Interviewer: The target is a MoaD/ThiS family protein from Actinomycetota.

Target sequence: MRTDRQPTVTVETFPPRKGYPAREVPLREGMTLEDLMEILQLPPDTEAVIVNSVYVRPDYRLKNGDQVRVIPFISGG

Starting nanobody, numbered sequentially: QVQLQESGGGLVQAGGSLRLSCAASGSISSFLLLGWYRQAPGKQRELVAVIVNGYTEYADSVKGRFTISRDNAKNTVYLQMDSLRPEDTAVYYCNAIARGYYGGSYWGQGTQVTVSS

Predicted complex (target, then binder):
């Protein structure tokens, strides 16, 4: 009997922050980035959320193994 | 419409050094995130180094040997690679995330780095 594994994505803040460790989040069927963001308690200073090093639309359907990075607003210069 | 162009790759002996450059062209005003990735034959592309403003992060395999930096005036990011090893052999890609959602996400075409023993 083949064992089915729950698909997941990795979510991490970048730069890394205490209280927001990298974690795997189980995916539901058809789960989008927007759905994921409603589940996450993002830092209030979040500027960007990127998937596999690119911007995606909120209705992007997450796939097993996607890397989601949460980037804070950083005043530059 | 931003184009990223890597340069500085080549053939080098183990223990040697190379400096990669990635220059951005086009009308982009600023980058949120700049990075270097690499892909060896038969492997997935992996993060090498990334810079967000003044914060940098490196893959464990390159810490202490590679240094990422940027020149804001030239809109260019660099990867200084020291103490090169044969396992650093890969195509190196520049990645940039523009500030603002509509600014876009960009990859360069890559530059080959080959480290011989």

Designer: All structures and binding effects here are computed, not measured.

Interviewer: What does the binder's Ser105 to Asp, in CDR3, do?

Designer: Computed binding goes down. Ser105 hydrogen-bonds to the backbone of target Tyr55, and with Asp the complex has no reliable placement. A negative charge may be unwelcome so close to that backbone, so Ser stays.

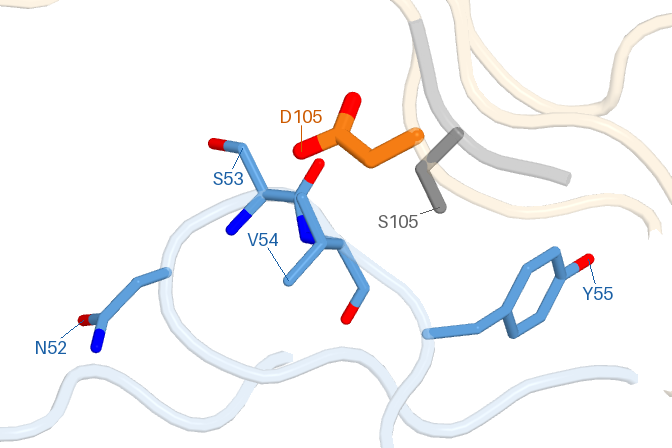
Ser105 to Asp, overlaid on the earlier pose near target Val54 and Tyr55, with the old side chain gray, the new one orange and target residues blue. Here and below, any dashes link polar atoms that lie close in one sampled model; the description keeps to bonds found in a majority of the models.

Interviewer: How about Ile97 to Gly, also in CDR3?

Designer: Predicted binding is essentially unchanged. Ile97 rests against target Ile50 and Tyr55, whereas Gly only grazes Tyr55. The binder shifts, losing some CDR2 contacts, while its Leu33, Tyr37 and Tyr101 gain new ones. Those gains may offset the losses. The starting design remains the reference.

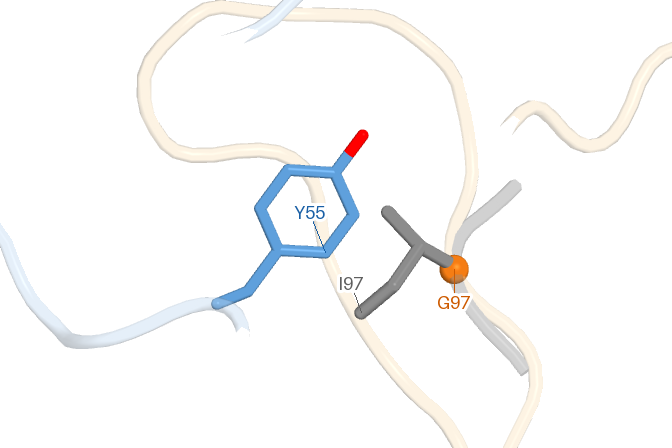
Ile97 to Gly beside target Tyr55, with the old binder overlaid on the new pose.

Interviewer: What if Tyr55 to Phe in CDR2 comes with Tyr101 to Glu and Ser105 to Ala in CDR3?

Designer: The predicted effect is negative. Originally, binder Tyr55 lies against target Phe14, Pro15 and Pro16, Tyr101 skims the target, and Ser105 makes its hydrogen bond. The mutant removes hydroxyls and introduces a charge, but its pose is too uncertain to show which matters.

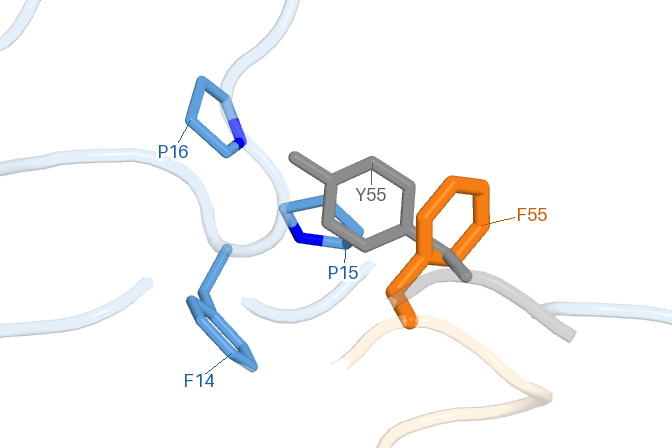
Tyr55 to Phe near target Phe14, Pro15 and Pro16.

Interviewer: And the binder's Tyr55 to Thr, alone?

Designer: That mutant is predicted to bind more weakly, and it finds no dependable pose. Thr is short and polar, so it probably cannot cover the nonpolar rings of target Phe14 and Pro15 as a longer side chain can.

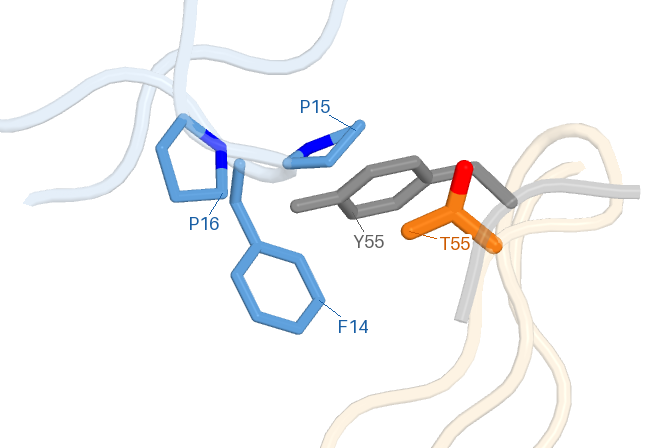
Tyr55 to Thr beside target Phe14, Pro15 and Pro16.

Interviewer: What about Tyr55 to Phe, Tyr101 to Phe and Gly104 to Thr together?

Designer: The modelled interaction gets weaker. Both binder tyrosines keep their rings but lose their hydroxyls, and CDR3 gains bulk where Gly104 brushes target Tyr55. Without a trustworthy pose, the cause stays open. The starting design is still the best design so far.

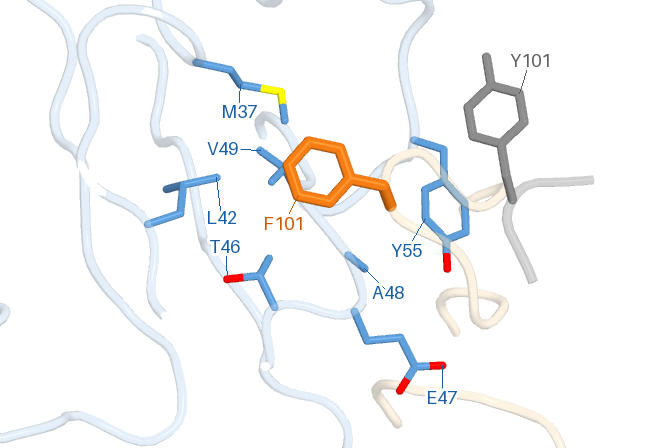
Tyr101 to Phe, overlaid on the earlier pose, with target Met37, Leu42, Val49 and Tyr55.

Interviewer: Suppose Ile97 to Gly is paired with Tyr101 to Phe?

Designer: Computed binding goes up sharply. The pose shifts, and where Tyr101 only skimmed the surface, Phe101 settles against target Met37, Leu42, Thr46 and Val49, with a backbone-to-backbone hydrogen bond to Val49. Binder Leu33 also gains contact with target Ile50 and Val54.

Gly97 alone is neutral, so Phe101 makes the difference in that background. Plausibly, Gly lets the loop rearrange, and a ring without a hydroxyl suits this largely greasy patch. Both mutations carry forward.

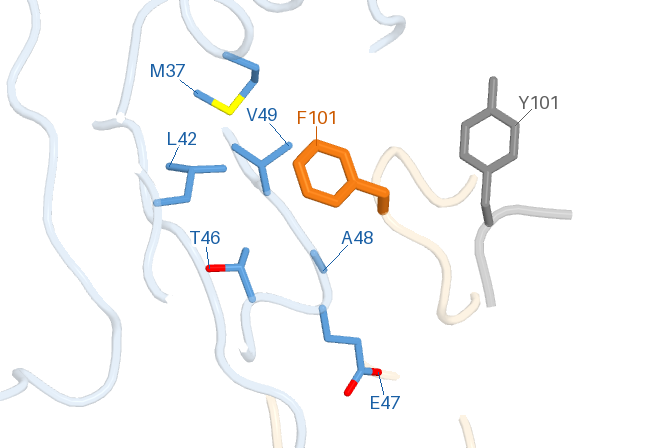
Tyr101 to Phe among target Met37, Leu42, Thr46 and Val49, with the old binder overlaid on the new pose.

Interviewer: From there, what do Glu57 to Ser in CDR2, Gly97 to Thr and Gly100 to Met do?

Designer: They are predicted to destabilize the complex severely. Binder Glu57 touches target Phe14 and forms a salt bridge with Arg69, which Ser cannot do. Gly97 lies near target Tyr55, and the Gly100 backbone hydrogen-bonds to it, so side chains there could crowd the loop. No credible pose remains to separate these possibilities.

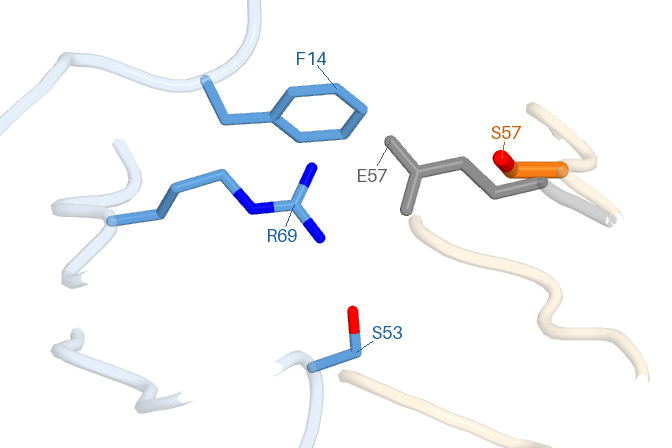
Glu57 to Ser, overlaid on the earlier pose, near target Phe14 and Arg69.

Interviewer: How does Glu57 to Ile with Phe101 to Ile fare?

Designer: It is predicted to bind more weakly than the best design so far. Ile57 still touches target Phe14 but loses the salt bridge to Arg69. Ile101 keeps the backbone bond to target Val49, yet lies against Thr46 and Glu47, no longer reaching Met37 or Leu42. Either loss could be responsible, despite a few new contacts elsewhere.

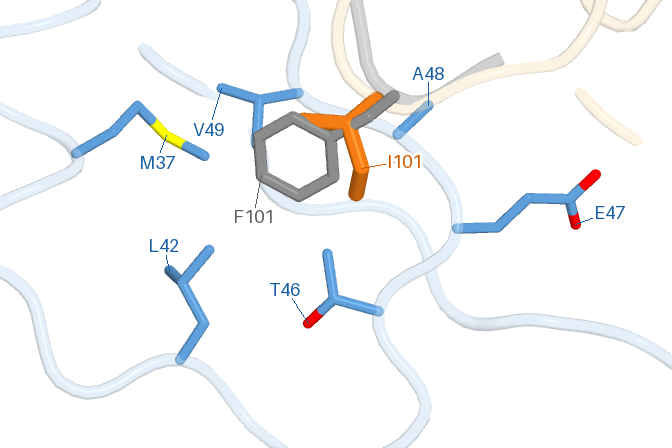
Phe101 to Ile with target Met37, Leu42, Thr46, Glu47 and Val49.

Interviewer: And Gly103 to Thr plus Gly104 to Ser, in CDR3?

Designer: Computed binding goes down. Both glycines lie at the edge of target Tyr55. Thr103 makes fuller contact with it, while Ser104 stays peripheral. However, binder Gly100 loses its hydrogen bond, and binder Leu32 and Leu33 each lose a contact. One new contact apparently comes at the cost of the surrounding fit.

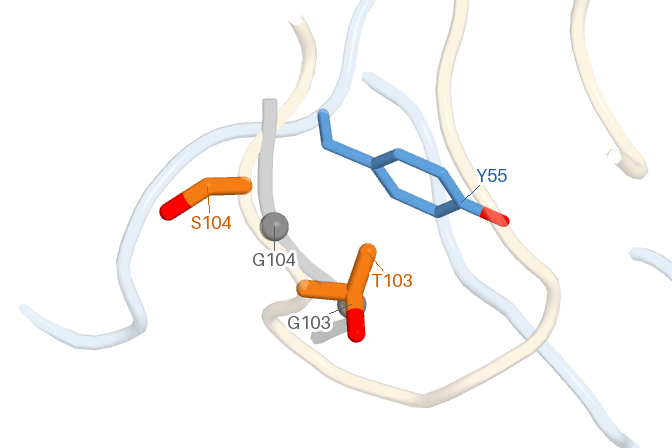
Gly103 to Thr and Gly104 to Ser beside target Tyr55.

Interviewer: What happens with the binder's Leu33 to Gly, in CDR1?

Designer: The predicted effect is strongly negative. Leu33 sits against target Ile50, Val54 and Tyr55, and with Gly the docking becomes unreliable. Removing the whole side chain may leave a gap or loosen the binder's own backbone here.

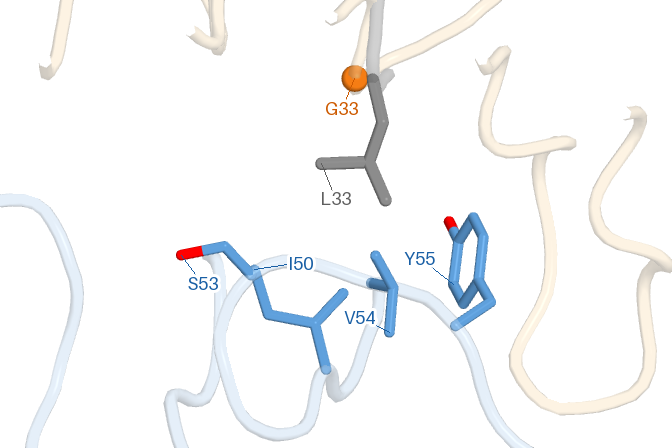
Leu33 to Gly, overlaid on the earlier pose, near target Ile50, Val54 and Tyr55.

Interviewer: What about Ala98 to Leu with Gly100 to Tyr?

Designer: The modelled interaction gets much weaker, with no convincing pose. Both original CDR3 residues hydrogen-bond to target Tyr55 through their backbones. Larger side chains add nothing to such bonds and may prevent the loop from adopting the shape that makes them, though neither mutation is isolated.

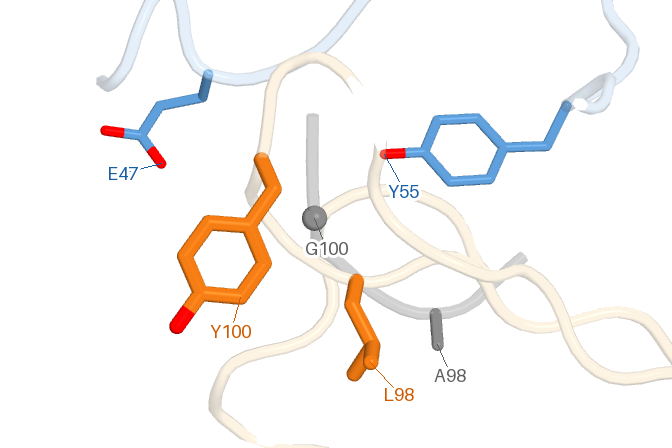
Ala98 to Leu and Gly100 to Tyr near target Glu47 and Tyr55.

Interviewer: How about Val52 to Ile, in CDR2?

Designer: This is predicted to stabilize the complex. Val52 touches target Phe14, and Ile, one carbon larger, reaches Ile50 too. Some binder contacts disappear, including Ala98's hydrogen bond and Arg99's salt bridge to target Glu47, but better filling of the nonpolar space seems to outweigh them. Ile52 joins the best design so far.

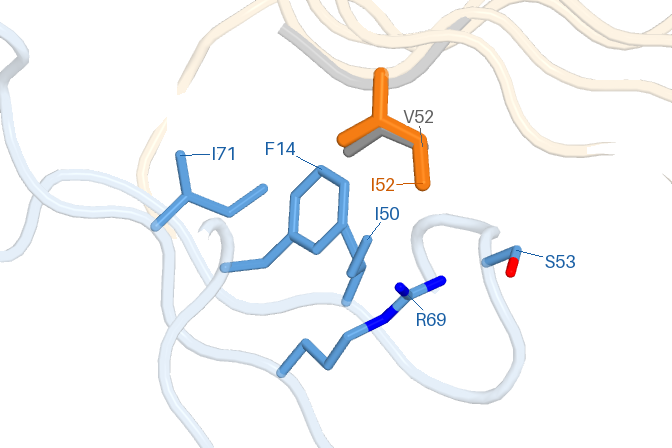
Val52 to Ile with target Phe14, Ile50 and Ile71.

Interviewer: What do the binder's Leu33 to Phe, Tyr55 to Phe and Phe101 to Met do together?

Designer: Computed binding goes down steeply. Phe33 keeps contact with target Tyr55 but loses Ile50 and Val54. Phe55 retains target Phe14 and Pro15 and adds Ile74. Met101 still reaches target Met37, but its backbone bond moves from Val49 to Glu47. Binder Gly100 loses its hydrogen bond, and Tyr102 leaves target Val49. The new residues are all hydrophobic, which suggests that shape matters too, though I cannot single one out.

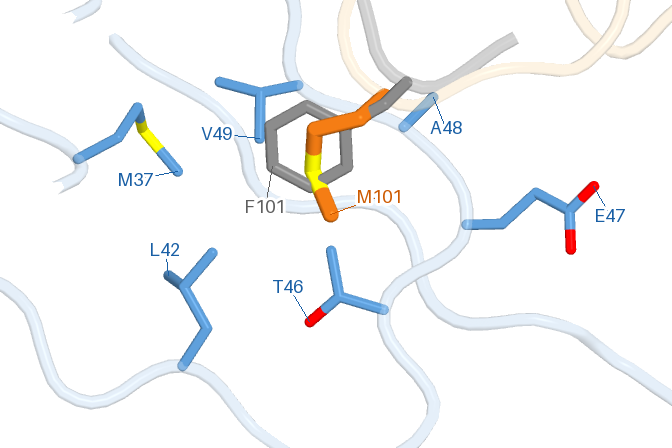
Phe101 to Met among target Met37, Leu42, Thr46, Glu47 and Val49.

Interviewer: And Ser105 to Ala by itself?

Designer: Predicted binding stays about level. In the best design so far, Ser105 simply rests against target Tyr55, and Ala does the same. The hydroxyl appears dispensable here, so the earlier trouble with Asp may reflect its charge or size. Ser is retained.

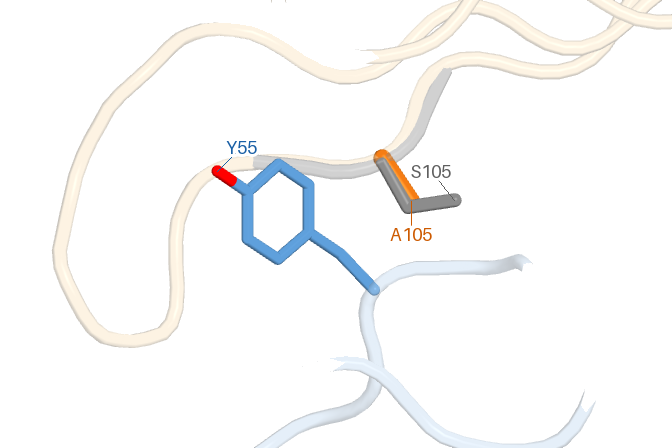
Ser105 to Ala beside target Tyr55.

Interviewer: What does Gly97 to Arg do?

Designer: That mutant is predicted to bind far more weakly. Gly97 only brushes target Tyr55, and Arg leaves no reliable pose. Ile is tolerated in the starting arrangement, but the rearranged loop may have no room for a long, charged side chain.

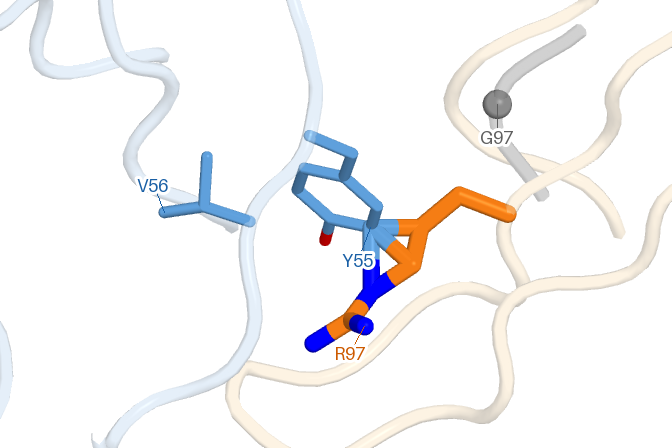
Gly97 to Arg near target Tyr55 and Val56.

Interviewer: What about the binder's Leu33 to Val, Tyr55 to Leu and Gly104 to Thr?

Designer: The modelled interaction gets stronger, and all three are kept. Val33 only grazes target Ile50 and Ser53, giving up Leu's closer contacts. Leu55 covers target Phe14 and Pro15 as Tyr did, and Thr104, like Gly, hardly meets target Tyr55. These contacts don't explain the gain, and no mutation can take individual credit. They do suggest that binder position 55 needs no ring, and position 33 no extensive contact.

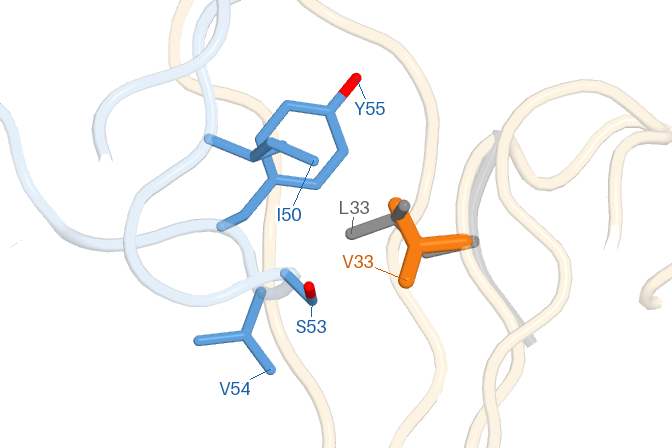
Leu33 to Val near target Ile50, Ser53, Val54 and Tyr55.

Interviewer: Which design comes out best overall?

Designer: That one, carrying Val33, Ile52, Leu55, Gly97, Phe101 and Thr104. It is predicted to bind far more tightly than the start, with a confidently modelled interface.

Final sequence: QVQLQESGGGLVQAGGSLRLSCAASGSISSFLVLGWYRQAPGKQRELVAVIINGLTEYADSVKGRFTISRDNAKNTVYLQMDSLRPEDTAVYYCNAGARGFYGTSYWGQGTQVTVSS

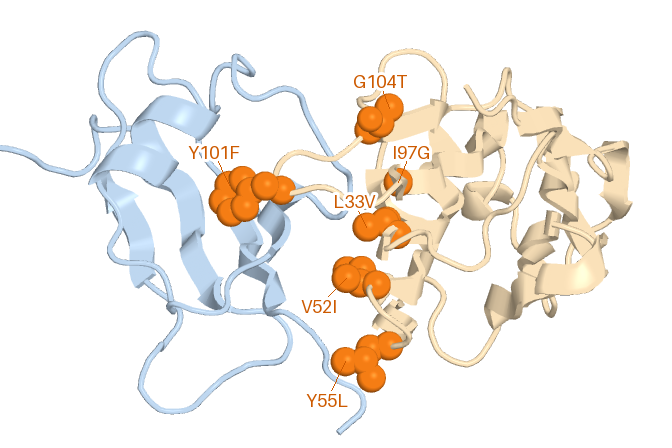
The whole final complex, with the target pale blue, the binder pale orange and side chains that differ from the start as orange spheres.

Interviewer: So what does this target want from a binder?

Designer: The predictions favor well-fitted nonpolar contact in three places. First, the patch around target Met37 and Val49 takes binder Phe101, whose backbone also bonds to Val49, with Tyr102 alongside. Second, target Phe14, Pro15 and Ile50 suit Ile at binder position 52 and a sizeable hydrophobic residue, such as Leu, at 55. Third, target Val54 is covered by binder Tyr37, Asn95 and Trp107, while neighboring Tyr55 meets binder Leu32 and Ser105.

Polar contacts complete the modelled fit. Binder Glu57 pairs with target Arg69, binder Tyr37 bonds to the backbone of target Ser53, and binder Gly100 and Ser105 bond to target Tyr55.

Within the binder, the predictions favor Gly at 97 alongside Phe101, a small uncharged residue at 105, and Val or Leu at 33. They argue against Gly33, Thr55, Arg97 and Asp105. Less certainly, since the evidence comes from combined mutations, they discourage enlarging positions 98, 100 and 103, removing the charge of Glu57, or replacing Phe101 with Ile or Met.